Minibinder design against a bacterial nuclease domain

The starting design is a 66-residue minibinder with three helices, modelled on a bacterial Phage-Barnase-EndoU-ColicinE5/D-RelE like nuclease 3 domain-containing protein. All structures and binding effects here are computed estimates, and none has been tested by experiment.

Target sequence: MSQKYYLEAATPLGKKIHTTKSYWNYIVNRKHPEIKNQKHKAIETLTNPDTIKQSQVDEKVFLYYQKITDKYFCIVAKHLDVNGYIVTAYITKKLAKGKIIWQSQAKLSYSRQKRYNFFTNPV

Starting binder: MEELTPEQLKELAFASLIHLIANGEIDKESMRREVKKFGPGASPENKEKYERVLNTSGFRPVDKFP

Co-folded model of the target and the binder:
């Protein structure tokens, strides 16, 4: 029970997303070798994403994005009742199409601060 | 739920492929290889999702299940 999952992380949507070592290795070895040794980035992307989008393919699938320099780390996860599992992961230059259902407060606060300073900037 | 059975792996791998296609994260040659490998045993639900994703992505009918 204690160490059944190679990776498990709680997300802002209240789900515990997990994967096994064999499936993580499958993703790495067959599809996205660029994420090799990036377990910590996968955990960080699930725990502190910049943006979460709902998949256009499956209403229970969500795309967790975190920006890294000029690219994004993406975790595609299927949500279940209280947990979920990783479907795939990759690094990409763009966000997929889909409804944004969550954004980080740091990103929102920065946008508000910029607009607020514009309106309240005294001479 | 430590390890996936071979059947669970095939189903999850096909689900993964569907999302890679939908998100523009796979090339056609890789897609065709993965469909050949994981498509025959896919659930009816995932086969339907695959067809829907191909139709919305503008792929020709020849790119569907062989």
């Amino acid at each position: 029970m204690s160490q059944k999952y190679y990776l498990e992380a709680a997300t802002p949507l209240g789900k515990k997303i997990h994967t096994t070592k064999s499936y993580w290795n499958y993703i790495v070895n067959r599809k996205h070798p660029e994420i090799k040794n990036q377990k910590h980035k996968a955990i960080e992307t699930l725990t502190n994403p910049d943006t979460i989008k709902q998949s256009q393919v499956d209403e229970k699938v969500f795309l967790y994005y975190q920006k890294i320099t000029d690219k994004y780390f993406c975790i595609v996860a299927k949500h279940l009742d209280v947990n979920g599992y990783i479907v795939t992961a990759y690094i990409t230059k763009k966000l997929a199409k889909g409804k944004i259902i969550w954004q980080s407060q740091a990103k929102l606060s920065y946008s508000r601060q910029k607009r607020y300073n514009f309106f309240t900037n005294p001479v | 739920m430590e390890e996936l059975t071979p059947e669970q792996l095939k189903e999850l791998a096909f689900a993964s492929l569907i999302h890679l296609i939908a998100n523009g994260e796979i090339d056609k040659e890789s897609m065709r290889r993965e469909v050949k490998k994981f498509g025959p045993g896919a659930s009816p639900e995932n086969k339907e999702k695959y067809e829907r994703v191909l139709n919305t992505s503008g792929f020709r009918p020849v790119d569907k299940f062989p």

The binder's first helix runs from the target's helical Tyr23 and Tyr26 across to its strand residues Val87, Thr88 and Tyr90. The second helix lies by target Tyr26 and Arg30, and the third meets the loop carrying target Val57 and Asp58. Each variant is made from the running best and compared with it. Mutations are always in the binder, and target residues are marked as such.

The first variant is Leu4Phe + Leu12Gly + Lys49Ile. Both leucines rest on target Tyr23, Leu12 also on target Tyr85, and Lys49 forms a salt bridge with target Asp58. Predicted binding moves downward. Phe4 keeps its contact, but Gly12 offers only a backbone hydrogen bond to target Tyr23, and Ile49 cannot pair with a charge. Either the lost packing or the lost salt bridge could be responsible.

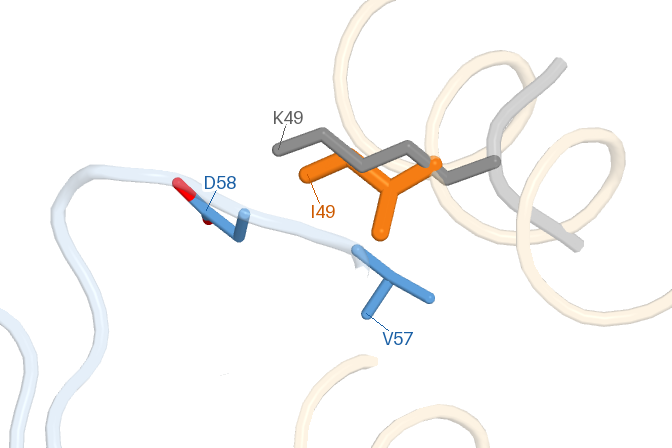
Lys49Ile beside target Val57 and Asp58, with the old side chain in gray, the new one in orange and target residues in blue. Here and below, any dashes link polar atoms that lie close in one sampled model; only those that persist from model to model count as bonds in the text.

Leu12Phe alters only the leucine lying against target Tyr23 and Tyr85. After this mutation, the binder is predicted to bind more loosely. Phe12 touches both tyrosines and adds a backbone hydrogen bond to the first, so the contacts do not explain the loss.

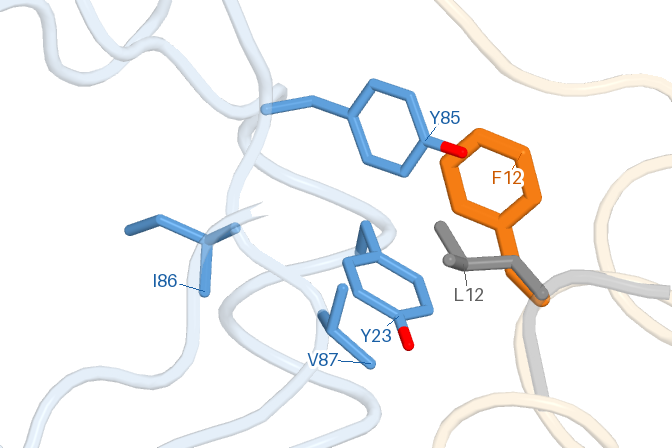
Leu12Phe with target Tyr23, Tyr85, Ile86 and Val87.

In Met1His + Ala13Leu + Phe38Glu, the methionine only grazes the target, while Ala13 and Phe38 both lean on target Tyr26. The computed binding call is a loss. His1 finds no lasting partner, Leu13 reaches target Tyr23 as well, and Glu38 nearly lets go of target Tyr26. Binder Glu34 also loses its salt bridge to target Arg30. Trading an aromatic neighbour for a charge is one plausible cost among several.

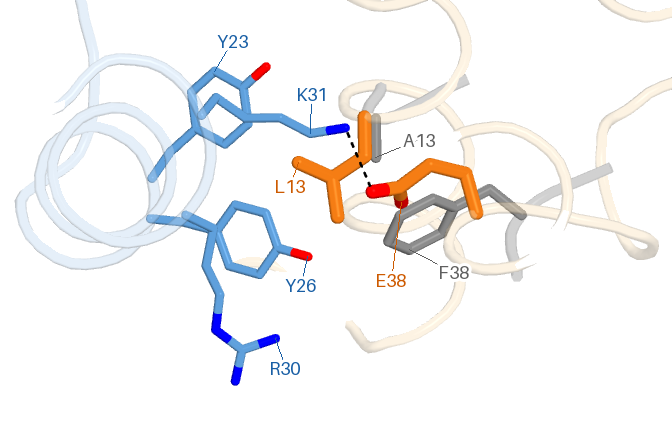
Ala13Leu and Phe38Glu near target Tyr23, Tyr26, Arg30 and Lys31.

Met1Asn + Glu3Asp + Ser16Met changes the loosely placed first residue, a glutamate hydrogen-bonded to target Ser22, and a serine that touches target Val87 and bonds to target Thr88. Predicted binding falls sharply. The binder can no longer be placed reliably, so there are no new contacts to read. A long methionine may not fit the serine's small polar site, though it is not tested alone.

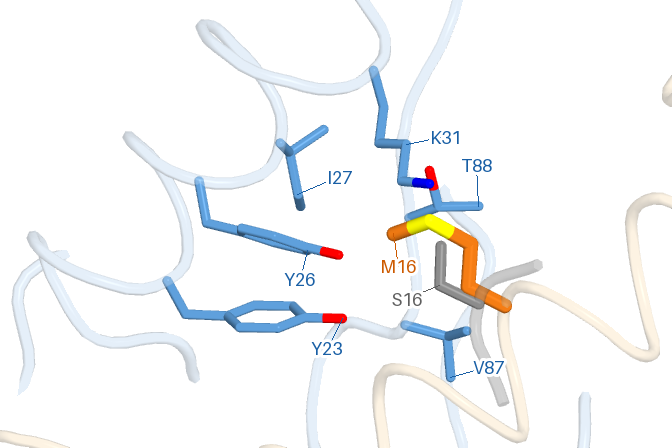
Ser16Met among target Tyr23, Tyr26, Lys31, Val87 and Thr88.

Lys37Glu reverses a charge in the second helix, at a residue with no regular target partner. The binder is expected to bind about as before, and the starting design remains the running best. Glu37 forms a salt bridge with target Arg30 while binder Glu34 loses its own, so one ion pair seems simply to replace another.

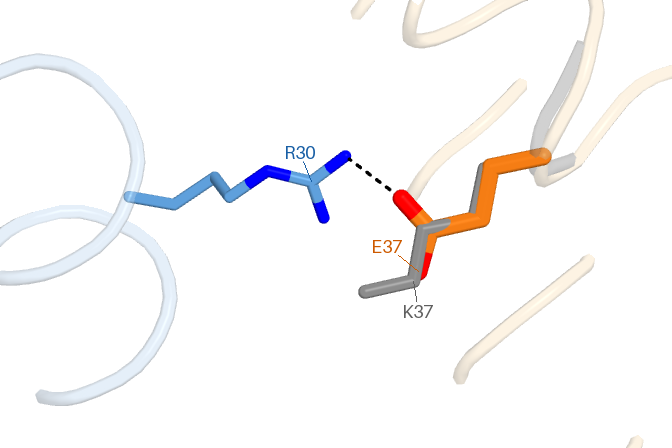
Lys37Glu next to target Arg30.

Next comes Leu20Asp + Glu34Leu + Val35Ala. Leu20 sits against target Lys31, Thr88 and Tyr90, Glu34 pairs with target Arg30, and Val35 has no persistent contact. The predicted result is a gain, and this becomes the running best. Asp20 forms a salt bridge with target Lys31 and hydrogen bonds to target His32 and Thr88, which suggests that this polar patch suits a carboxylate. Leu34 lies against that same lysine, while Ala35 stays out of contact. Binder Ser16 trades its bond to target Thr88 for bonds to target Tyr23 and Lys31. The credit belongs to the set as a whole.

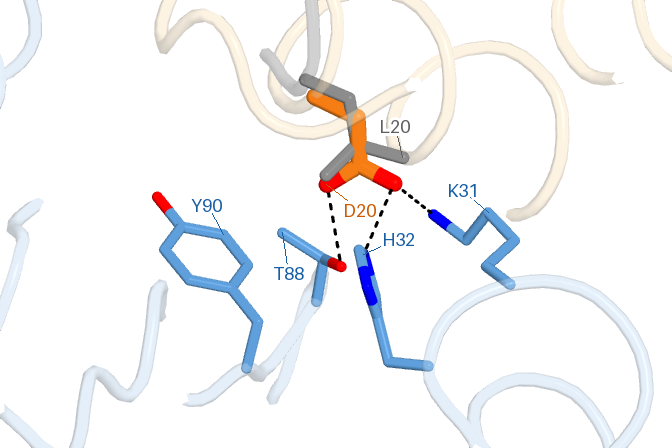
Leu20Asp with target Lys31, His32, Thr88 and Tyr90.

Asp20Glu + Glu25Phe lengthens that aspartate and replaces a loop glutamate that lies on target Tyr90 and hydrogen-bonds to target Thr92. Modelled binding goes steeply downward. Glu20 keeps the salt bridge and hydrogen bonds but fits less snugly against target His32 and Thr88. Phe25 touches both of the glutamate's partners without the hydrogen bond, and binder Ser16 loses several of its bonds. The polar network may depend on exact side-chain length, or position 25 may need a polar tip.

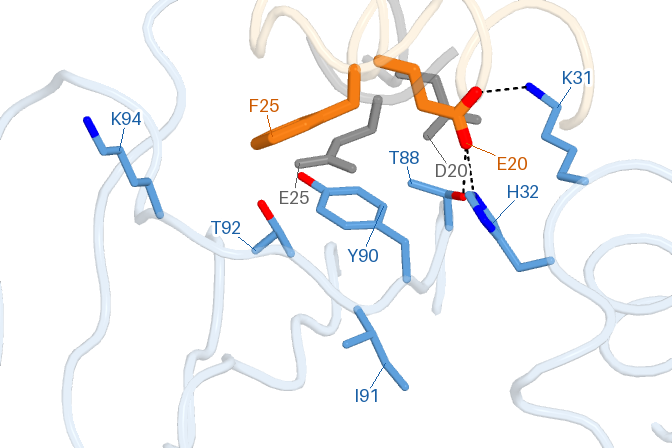
Asp20Glu and Glu25Phe with target Lys31, His32, Thr88, Tyr90 and Thr92.

In Leu9Met + Ile18Arg + Lys37Pro, Leu9 contacts target Tyr23, Ile18 brushes target Val57, and Lys37 sits near the like charge of target Arg30. The binder is predicted to bind much more loosely. No dependable arrangement of the complex emerges. Proline within a helix and arginine in place of a hydrophobic residue could each disturb the binder's own fold.

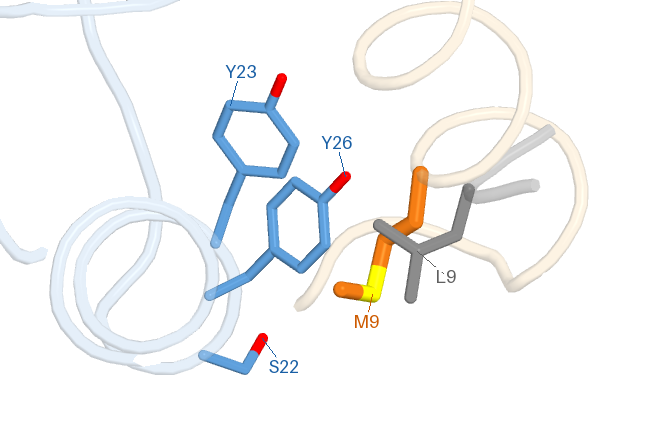
Leu9Met near target Ser22, Tyr23 and Tyr26.

Ser16Asp + Asn23Val + Lys49Met replaces three polar residues. Ser16 hydrogen-bonds to target Tyr23, Lys31 and the backbone of target Val87, Asn23 bonds to target Tyr90, and Lys49 pairs with target Asp58. The computed call is a large loss. Asp16 gains a salt bridge to target Lys31, but Val23 and Met49 make almost no contact. The binder shifts, taking its His19 off target Val57 and Val61, so the lost polar links probably helped hold it in register.

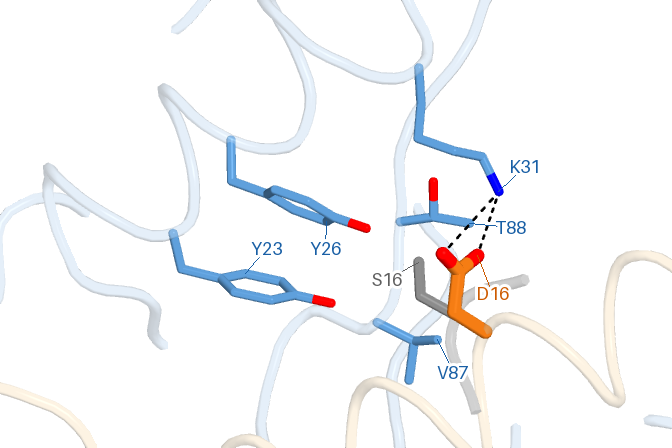
Ser16Asp among target Tyr23, Tyr26, Lys31, Val87 and Thr88.

Leu9Phe + Glu25Gln changes the leucine on target Tyr23 and the glutamate at target Tyr90 and Thr92. Predicted binding moves upward, and the pair enters the running best. Phe9 spans target Tyr23 and Tyr26, while Gln25 keeps the glutamate's contacts without its charge. Binder Leu4 and Leu12 also gain contacts with target Tyr23. Broader aromatic packing is a likely reason, although the two mutations are not separated.

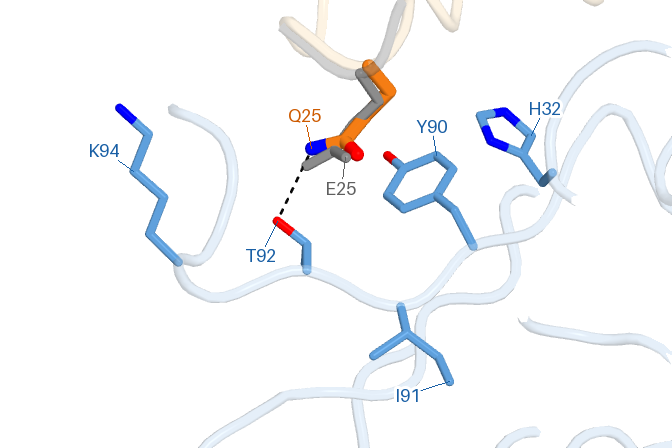
Glu25Gln with target His32, Tyr90, Ile91, Thr92 and Lys94.

Met1Tyr + Ala13Tyr puts large rings at the unengaged first residue and at the alanine facing target Tyr26. The binder is expected to bind more weakly. Tyr1 reaches the target's N-terminal stretch, and Tyr13 touches target Tyr23, Tyr26, Ile27 and Lys31. However, binder Ser16 loses its bonds to target Tyr23 and Val87, and binder Asp20 sits less closely on target Lys31. The added bulk may disturb more valuable neighbouring contacts.

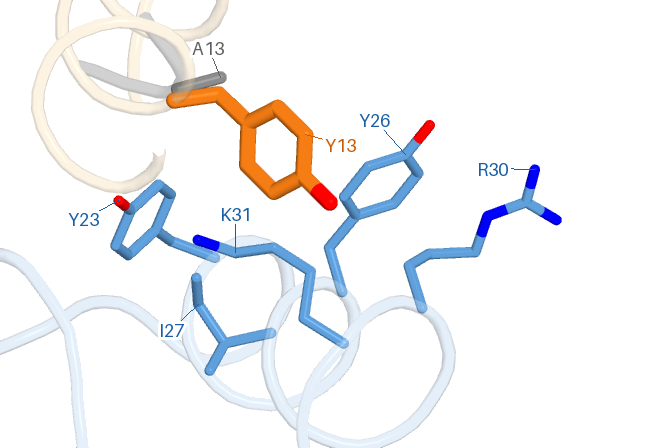
Ala13Tyr among target Tyr23, Tyr26, Ile27, Arg30 and Lys31.

Ala13Tyr + Phe38Met changes two residues that rest on target Tyr26. The predicted call is a heavy loss. Tyr13 again makes broad contact, and binder Ser16 again loses the same bonds, which points to crowding by the tyrosine. Met38 drops away from the target, plausibly adding to the cost.

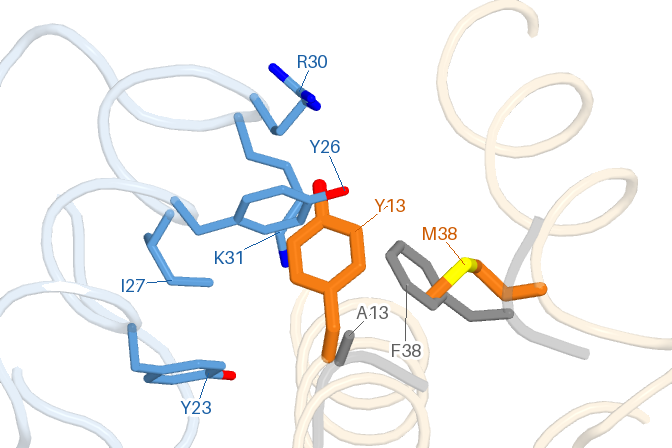
Ala13Tyr and Phe38Met with target Tyr23, Tyr26, Ile27, Arg30 and Lys31.

Lys49Ile, now alone, replaces the lysine that pairs with target Asp58 and lies near target Lys78. The direction of predicted binding is downward. Ile49 only skims target Val57. The salt bridge appears to be worth more than any relief from the neighbouring positive charge.

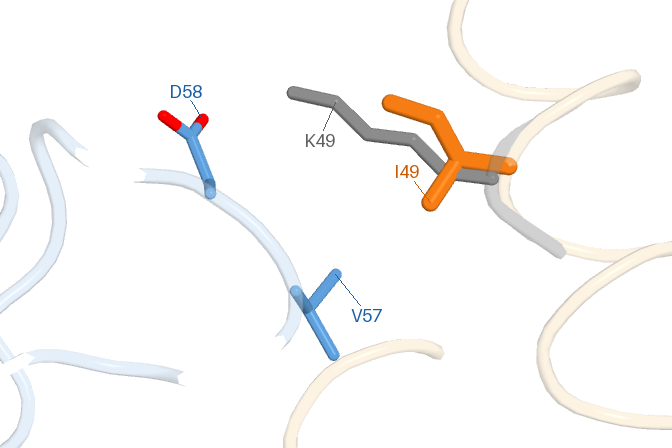
Lys49Ile beside target Val57 and Asp58.

Lys37Glu returns on the current background, where the lysine is close to target Arg30. The binder is predicted to bind much as before, and the mutation is not kept. Glu37 bridges to the arginine, while binder His19 loses touch with target Val76. The ion pair may be too exposed to water to add much.

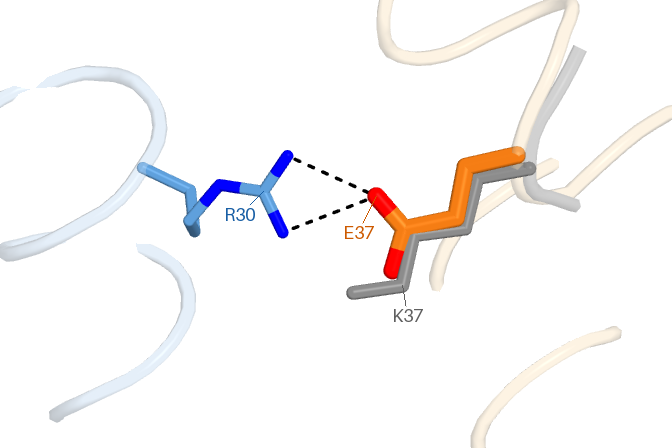
Lys37Glu and target Arg30.

In Arg33Lys + Leu34Phe + Lys49Arg, Arg33 is near target Arg30, Leu34 rests on target Lys31, and Lys49 pairs with target Asp58. The computed call is essentially no change, so the running best stands. Lys33 keeps the like-charge approach, Phe34 extends to target Tyr26 and Arg30, and Arg49 preserves the salt bridge. Binder Ser16 and Asp20 each give up a contact, perhaps offsetting the added packing.

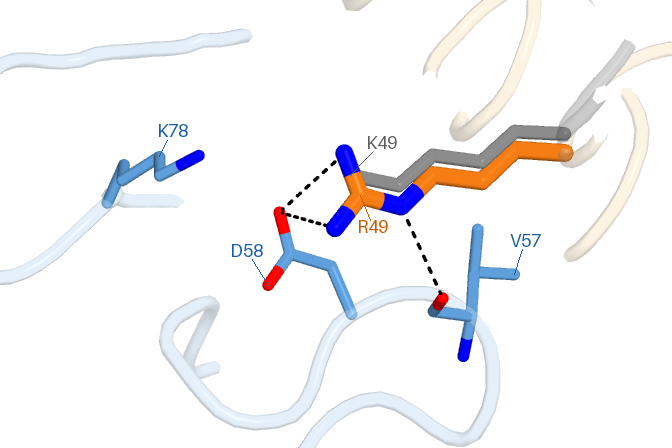
Lys49Arg with target Val57, Asp58 and Lys78.

Leu12His changes a residue that now touches target Tyr23, Tyr85 and Val87. Predicted binding shows no clear movement, and the leucine stays. His12 holds both tyrosines but not the valine, and binder Ser16 loses its bond to target Tyr23. The site seems to tolerate some polarity, though the contacts do not show why histidine is neutral when phenylalanine earlier was a loss.

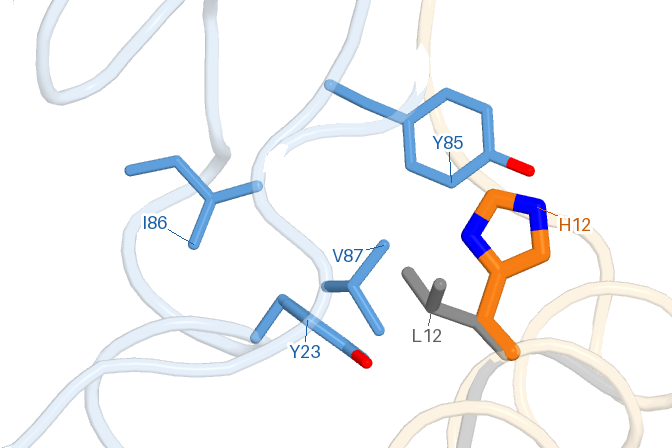
Leu12His with target Tyr23, Tyr85, Ile86 and Val87.

Phe9Glu + Ala13Gly + Arg33Thr replaces the ring across target Tyr23 and Tyr26, the alanine on target Tyr26, and the arginine near target Arg30. The binder is expected to bind far more loosely. Glu9 and Thr33 have no stable partners, and Gly13 scarcely reaches target Tyr23. Stripping the hydrophobic cover from the tyrosines is the likely cause, and glycine may also weaken the helix.

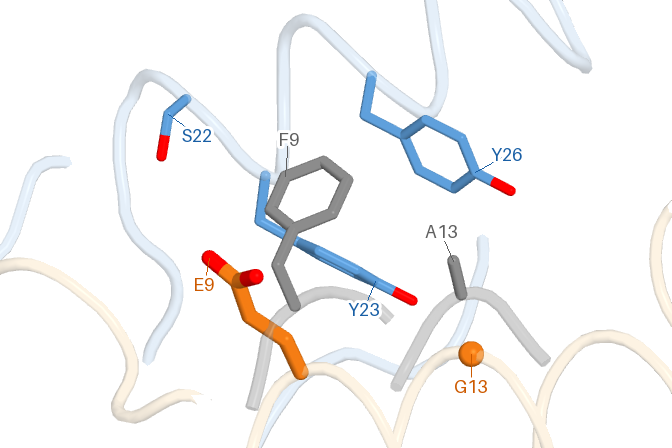
Phe9Glu and Ala13Gly near target Ser22, Tyr23 and Tyr26.

Glu2Ile changes an N-terminal loop residue that only grazes target Lys4 and Thr20. The predicted call is a gain, and this becomes the running best. Ile2 lies along target Gln3, Lys4 and Tyr5, with a backbone-to-backbone hydrogen bond to the lysine. Binder Met1, Glu3 and Leu4 pick up contacts with target Tyr6, Ser22 and Thr20 respectively. Isoleucine favors an extended backbone, which may help the tail settle against the target.

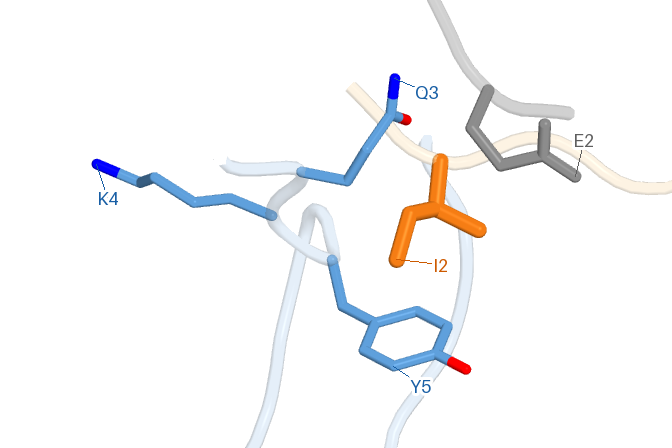
Glu2Ile alongside target Gln3, Lys4 and Tyr5.

Thr5Ser + Ile21Val trims a loop residue and a first-helix residue, neither in regular contact with the target. Predicted binding stays about level, and the pair is not kept. The new side chains also stay clear of the target, which probably explains the lack of effect.

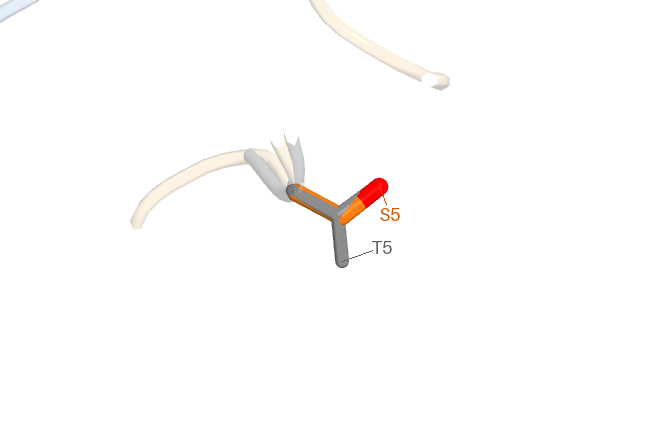
Thr5Ser, with no target residue close enough to be drawn.

The best design overall carries Glu2Ile + Leu9Phe + Leu20Asp + Glu25Gln + Glu34Leu + Val35Ala. It is predicted to bind far better than the starting design, and its interface is modelled with confidence.

Final binder: MIELTPEQFKELAFASLIHDIANGQIDKESMRRLAKKFGPGASPENKEKYERVLNTSGFRPVDKFP

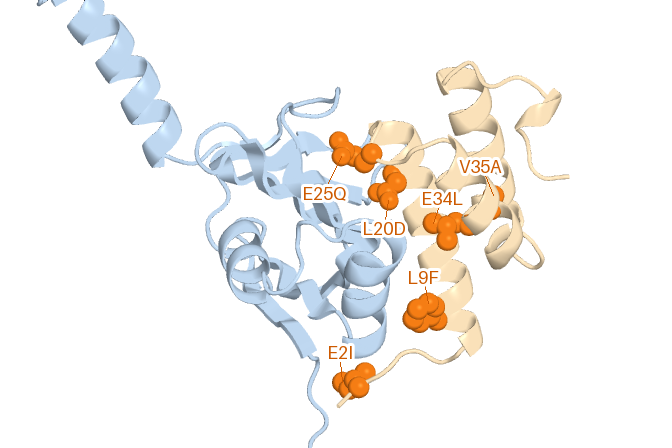
The whole final complex, with the target in pale blue, the binder in pale orange and the side chains that differ from the start as orange spheres.

The predictions favor hydrophobic cover for target Tyr23 and Tyr26, supplied by binder Phe9, Leu12 and Phe38, with a small alanine at position 13. Beside this they favor short polar side chains: Ser16 bonding to target Tyr23, Lys31 and Val87, and Asp20 engaging target Lys31, His32 and Thr88, with binder Leu34 flanking the lysine. Binder Asn23 and Gln25 provide hydrogen bonds to target Tyr90 and Thr92. Binder His19, never mutated, sits among target Val57, Val61, Val76 and Val87. The clearest evidence, from single mutations, supports a positive charge at binder position 49 opposite target Asp58 and an isoleucine at position 2 along the target's N-terminal stretch.

The predictions argue against phenylalanine at binder position 12 and a hydrophobic residue at 49. Less directly, since these changes come in combinations, they argue against bulk at 13, larger side chains at 16 or 20, loss of the rings at 9 or 38, loss of hydrogen bonding at 23 or 25, and proline or glycine in the helices. A salt bridge from position 37 to target Arg30 brings no clear predicted benefit, and extra contacts tend not to pay when they disturb the network around binder Ser16 and Asp20.